Editing a nanobody against a Rhodobacterales hydratase

The target was a hydratase from Rhodobacterales: MTLNLSSRWTPTHAEFAEFARISGDDNPIHLDDGIYAIGGFPRPVAHGTLIYARLWAMLREERPMARPELHMLVFPNPCYAGEEVRLEVTQEEEGAPVFLRAIRAIDDSELLIGELEVQ

The starting nanobody, numbered sequentially rather than by an antibody scheme, was: EVQLLESGGGEVQPGGSLRLSCAASGFTFSRRVMSWYRQAPGKQREWVSTISPRGRTFYAESVKGRFTISRDNAKNTLYLQMSSLRAEDTAVYYCATSEDGIFDWDDPDTFYWGQGTLVTVKP

Computed backbone of the complex, before any changes:
Amino acid sequence: MTLNLSSRWTPTHAEFAEFARISGDDNPIHLDDGIYAIGGFPRPVAHGTLIYARLWAMLREERPMARPELHMLVFPNPCYAGEEVRLEVTQEEEGAPVFLRAIRAIDDSELLIGELEVQ
Amino acid sequence: EVQLLESGGGEVQPGGSLRLSCAASGFTFSRRVMSWYRQAPGKQREWVSTISPRGRTFYAESVKGRFTISRDNAKNTLYLQMSSLRAEDTAVYYCATSEDGIFDWDDPDTFYWGQGTLVTVKP
Repeated sequence: MTLNLSSRWTPTHAEFAEFARISGDDNPIHLDDGIYAIGGFPRPVAHGTLIYARLWAMLREERPMARPELHMLVFPNPCYAGEEVRLEVTQEEEGAPVFLRAIRAIDDSELLIGELEVQ
Repeated sequence: EVQLLESGGGEVQPGGSLRLSCAASGFTFSRRVMSWYRQAPGKQREWVSTISPRGRTFYAESVKGRFTISRDNAKNTLYLQMSSLRAEDTAVYYCATSEDGIFDWDDPDTFYWGQGTLVTVKP
């Protein structure tokens, strides 16, 4: 069977803070607002793993028994709070890799590109 | 020891073409995700293109349709064919790989870069 899952998500600063607490990754690049010099970003950015976790949850909901193996994960552009993201999980045919995308809705910038093999 | 060596940079007129190469050693090239990044003066390093071990390709929107990433696993070489070059493509271009296929900004020690090759597109 194929997959063609899509969802929209507008990240919040509160989500970044909660994820930092849960994951233990409290790097200031995810938490400090308005301080351009920290990490070289003008605003706090989402943890890559937060974005991945949301895509993973979409896959798990559709295929609760799947055992995915991560083969590739690239974070082309930063993900900022308040900017809507399209989350996409696709598979063209059974046995093919599962493709993950997170896309900034306003300008179609890629925020995450990933590839999983699923048993 | 992982080694990546870029070559093929130079000066070119707008609309011109260049082919970049990256010679790789110290790892099993055919099993690795490979990427190109670039850094223009005064800007952050930005992602350009990625190719999976099986040859699936991904491109930044700014280069889609103009750049082609490819690999030759027999020669352990990654390529970037650039055409329709513009002034905004002027940058140092870097070849990159990682042990686990993850290119995460939060953990720069998880992947490797070459020394870079300069591409200058004349105004």

All structures and outcomes here were computed, not measured.

The first variant combined T50V and I102N. The binder's T50 had rested against target V74, and its I102 against target L70 and L73. The variant showed essentially unchanged predicted binding. V50 added target M72 while N102 let go of L70, so a gain may have offset a loss. The starting design remained the current lead.

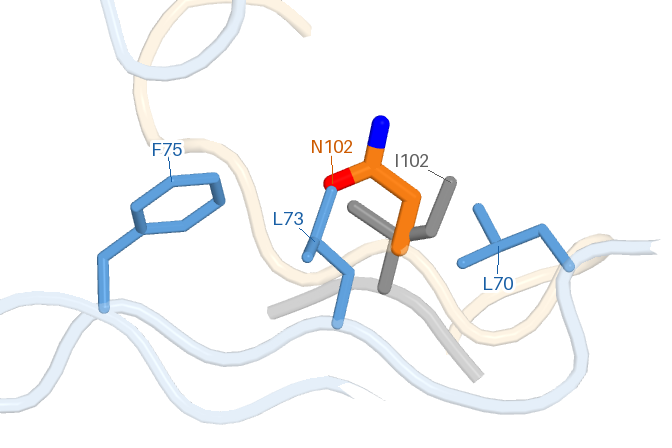
I102N beside target L70, L73 and F75, with the old side chain gray, the new one orange and target residues blue. Each close-up shows one of several predicted models, with close polar atoms joined by dashes; the description keeps to bonds found in a majority of the models.

Next came R56G and G101P. The arginine had touched target F99, and the glycine's backbone had hydrogen-bonded to that of target L73. Predicted binding strength persisted. P101 kept the backbone bond, and although G56 lost F99, binder S52 gained a hydrogen bond to target E115, perhaps compensating.

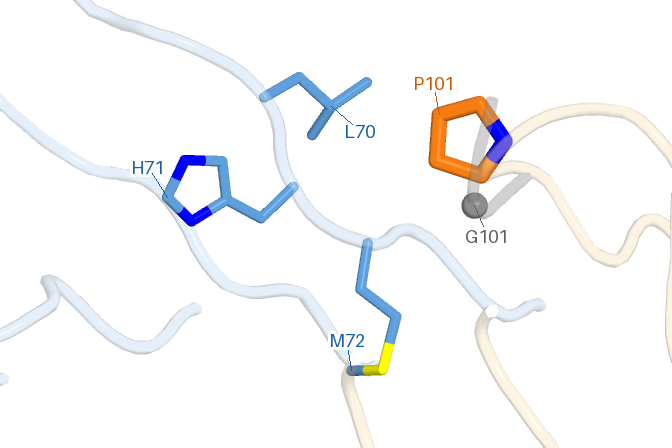
G101P beside target L70, H71 and M72.

G101I changed the same glycine, alongside D106T. The aspartate had touched target I29 and hydrogen-bonded to H30, but sat near the target's similarly charged D25. Modelled binding was largely unaffected. The binder shifted, with I101 reaching target L70 and H71 and T106 keeping only I29. Relief from charge repulsion may have balanced the lost hydrogen bond.

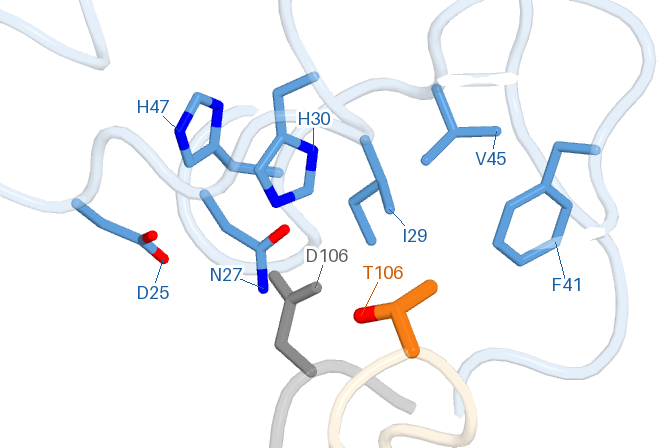
D106T with target D25, I29 and H30.

F58M and F103Y altered two aromatic residues. Binder F58 had lain against target M72, F99 and I113, while F103 touched target V74 and paired with the L73 backbone. Together, the edits appeared to strongly disfavor binding in the prediction. The binder could not be placed reliably, leaving no contacts to explain why.

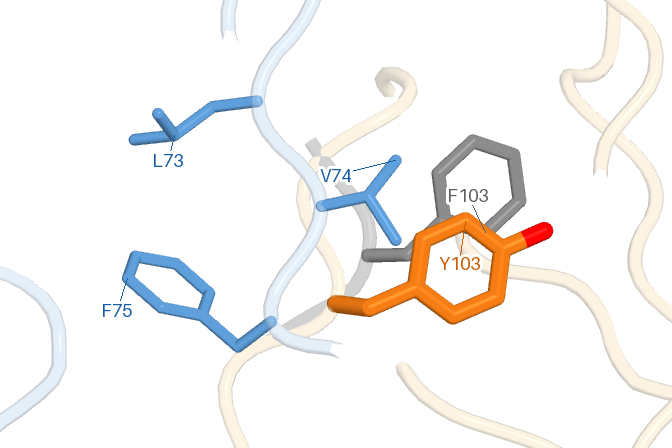
F103Y with target L73, V74 and F75.

V33A trimmed a valine touching target M72, and D106A removed the aspartate near target D25, I29 and H30. Predicted affinity increased, and this variant became the current lead. A33 still touched M72, A106 made no lasting contact, and binder S52 and R54 engaged target E115. Removing the repulsion may have helped, although the D106T variant had done that without benefit.

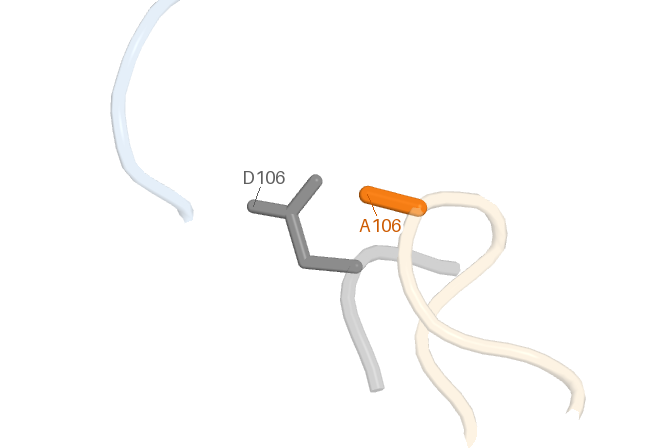
D106A, with the old binder overlaid on the new pose.

S52N and F103W followed. In the current lead, S52 hydrogen-bonded to target E115, and F103 touched target V74 while pairing with the backbone of L73 and F75. The prediction classed this variant as strongly affinity-reducing. Both new residues kept those contacts, but binder A33 lost target M72 and binder T50 lost V74. The larger side chains may have disturbed neighboring packing.

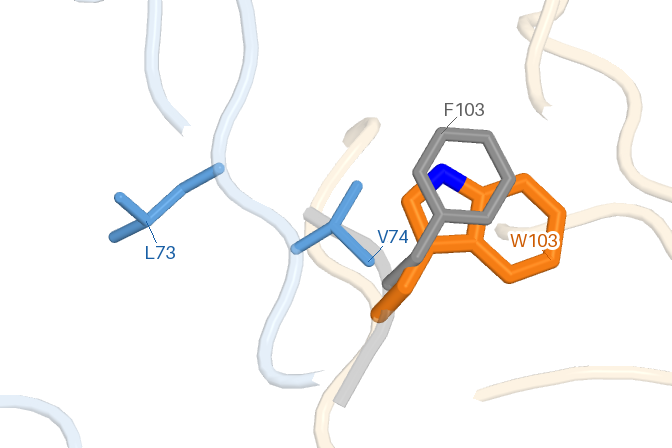
F103W beside target L73 and V74.

A33N and D104M replaced residues that leaned on target M72 and F75, respectively. The variant showed greatly reduced predicted binding. Those contacts survived, and N33 added a hydrogen bond to the target's H71 backbone. However, binder S52 and R54 lost target E115, and binder F58 lost F99, suggesting a poorer fit nearby.

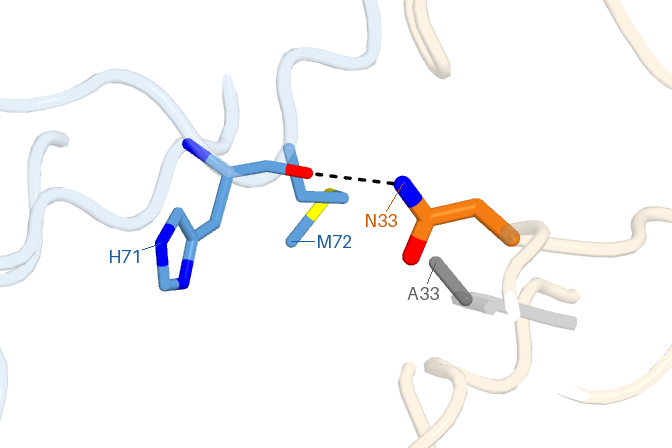
A33N beside target H71 and M72.

S52D and F103Y revisited the serine bonded to target E115 and the ring on target V74. Predicted binding strength shrank sharply. Y103 kept its predecessor's contacts, but D52 put a negative charge beside E115, and binder W105 lost its backbone bond to target F75. Repulsion plausibly contributed, though the tyrosine may have too.

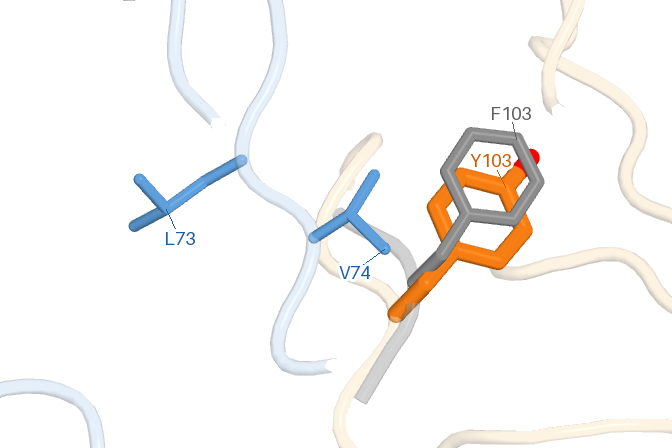
F103Y beside target L73 and V74.

I102Q and F103W changed adjacent residues, the isoleucine touching target L70 and F75 and the phenylalanine lying along target L73 to F75. Modelled binding suffered badly. Q102 only grazed the target, and W103 touched L73 but lost the backbone pairing. Binder W47 and T50 also left target V74, so the loop may have stopped seating properly.

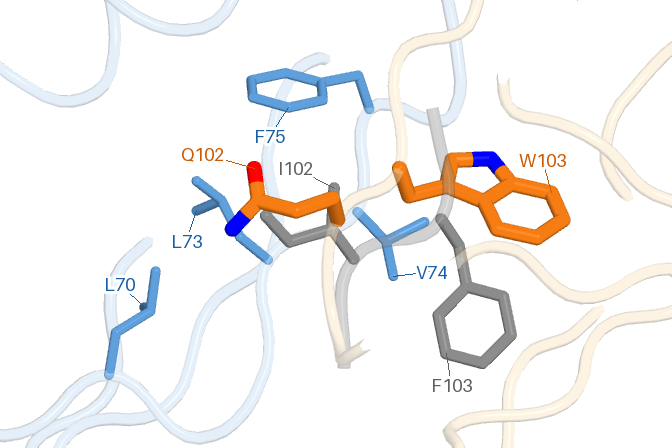
I102Q and F103W with target L70, L73, V74 and F75.

P53T replaced a proline that skimmed target H71 and E115, while R56N replaced the arginine on target F99. Taken together, the edits were predicted to favor binding, and both joined the current lead. T53 only brushed H71, whereas N56 kept F99 and added packing and a hydrogen bond with E115. The short amide probably suited that carboxylate, although neither edit was tested alone.

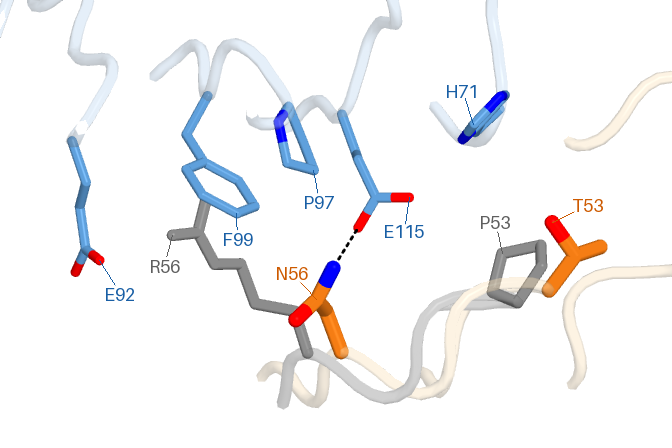
P53T and R56N with target H71, F99 and E115.

The next variant carried F103I and W105M. Beside F103's contact with target V74, binder W105 had spread across target Y36, V45 and F75 through P78. Predicted affinity decreased steeply. I103 kept the backbone pairing but lost V74, and M105 found no stable partner. The smaller side chains probably could not cover the surface that the rings had.

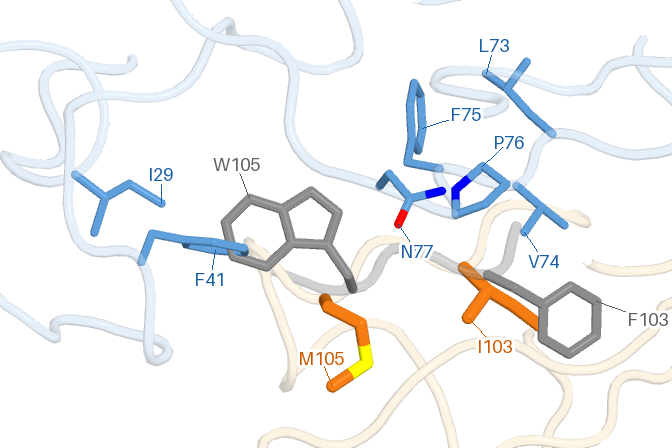
F103I and W105M with target V74, F75, P76 and N77.

D100N and P108Y were more peripheral: the aspartate had only grazed target L70, and the proline had no consistent contact. The prediction classed the variant as roughly affinity-neutral, and it was not kept. Neither new residue engaged the target steadily, which likely explained the indifference.

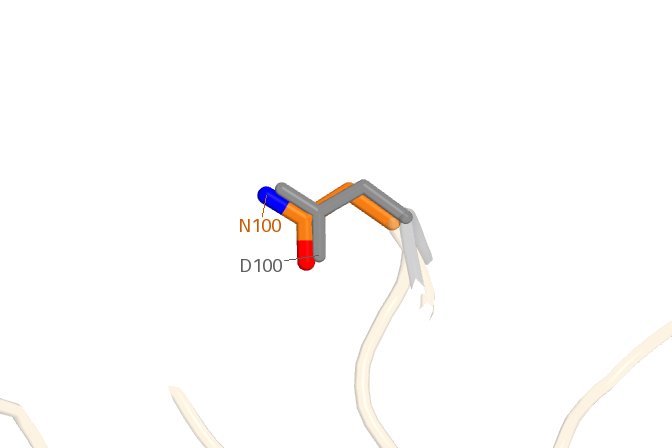
The D100N edit on the binder.

F58W enlarged the ring on target M72, F99 and I113, and G101W added bulk at the backbone link to target L73. The variant showed reduced predicted binding. Those contacts held, and W101 reached target H71 as binder R54 lost it. Crowding was possible, but the contacts gave no clear cause.

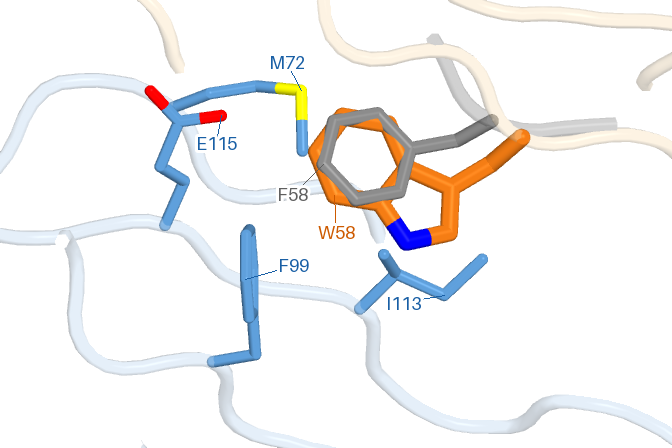
F58W with target M72, F99 and I113.

N56R reverted the asparagine bonded to target E115, while I102L reshaped the side chain on target L70 and F75. Computed binding suffered. R56 kept only target F99, L102 traded L70 for L73, and binder F103 and W105 lost their backbone bonds to F75. The missing hydrogen bonds in either region could have explained the decline.

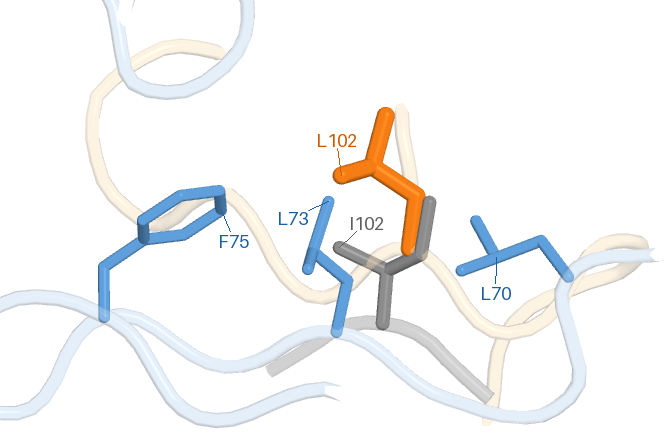
I102L beside target L70, L73 and F75.

N56K and F58L changed two residues that shared target F99, the asparagine also bonding to E115. As a pair, they were predicted to strongly disfavor binding. K56 touched target M72, F99 and E115 without that hydrogen bond, and L58 lost F99. An opposite charge near E115 apparently could not make up for losing the amide and the ring.

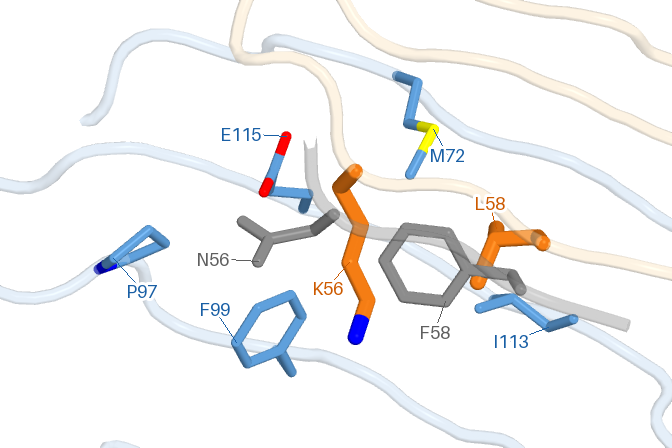
N56K and F58L with target M72, F99, I113 and E115.

I102V shortened the residue on target L70 and F75, and W105Y replaced the tryptophan spanning target Y36, V45 and F75 through P78. Predicted affinity was about maintained, and the current lead stayed. V102 made only glancing contacts, while Y105 settled against target F41 and P78. An aromatic ring at 105 may have sufficed despite its smaller footprint.

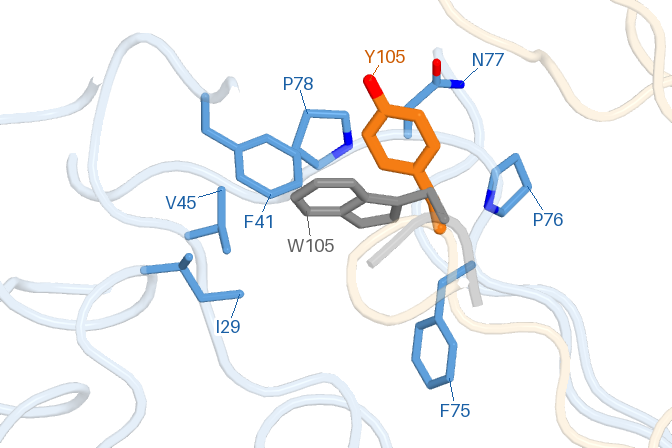
W105Y with target F41, V45, F75 and P78.

S52T and F103Y again altered the binder's partners for target E115 and V74. Predicted binding strength shrank greatly. T52 touched target M72 instead of bonding to E115, while Y103 kept the phenylalanine's contacts. The lost bond may have mattered, but every variant containing F103Y fared badly, so its added hydroxyl was also suspect.

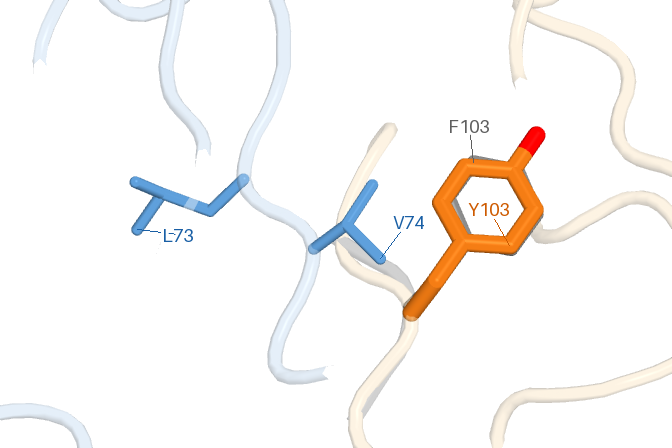
F103Y next to target L73 and V74.

The best design carried V33A, P53T, R56N and D106A, with a confidently modelled interface and far better predicted binding than the start. Its sequence was: EVQLLESGGGEVQPGGSLRLSCAASGFTFSRRAMSWYRQAPGKQREWVSTISTRGNTFYAESVKGRFTISRDNAKNTLYLQMSSLRAEDTAVYYCATSEDGIFDWADPDTFYWGQGTLVTVKP

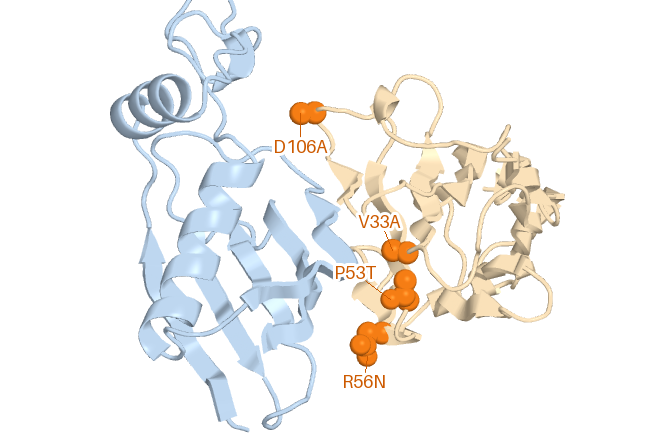
The final complex, with the target pale blue, the binder pale orange and the changed side chains as orange spheres.

The predictions favored a binder whose CDR3 loop paired backbone to backbone with target L73 and F75, through positions 101, 103 and 105. They favored phenylalanine at 103, since every variant replacing it did far worse, though always alongside another edit. Position 105 appeared to need an aromatic ring, either tryptophan or tyrosine, while 101 and 102 tolerated several substitutions.

Binder W47, T50 and F58 covered the target's hydrophobic patch around M72, V74, F99 and I113, with a small residue at binder position 33 beside them. Near target E115, the predictions favored compact, neutral hydrogen-bond donors: serine at 52 and asparagine at 56. Alanine sufficed at 106, where aspartate had sat near target D25. As far as paired edits could show, the binder changes to avoid were replacing F103, F58 or S52, putting asparagine at 33, and placing a long, positively charged side chain at 56.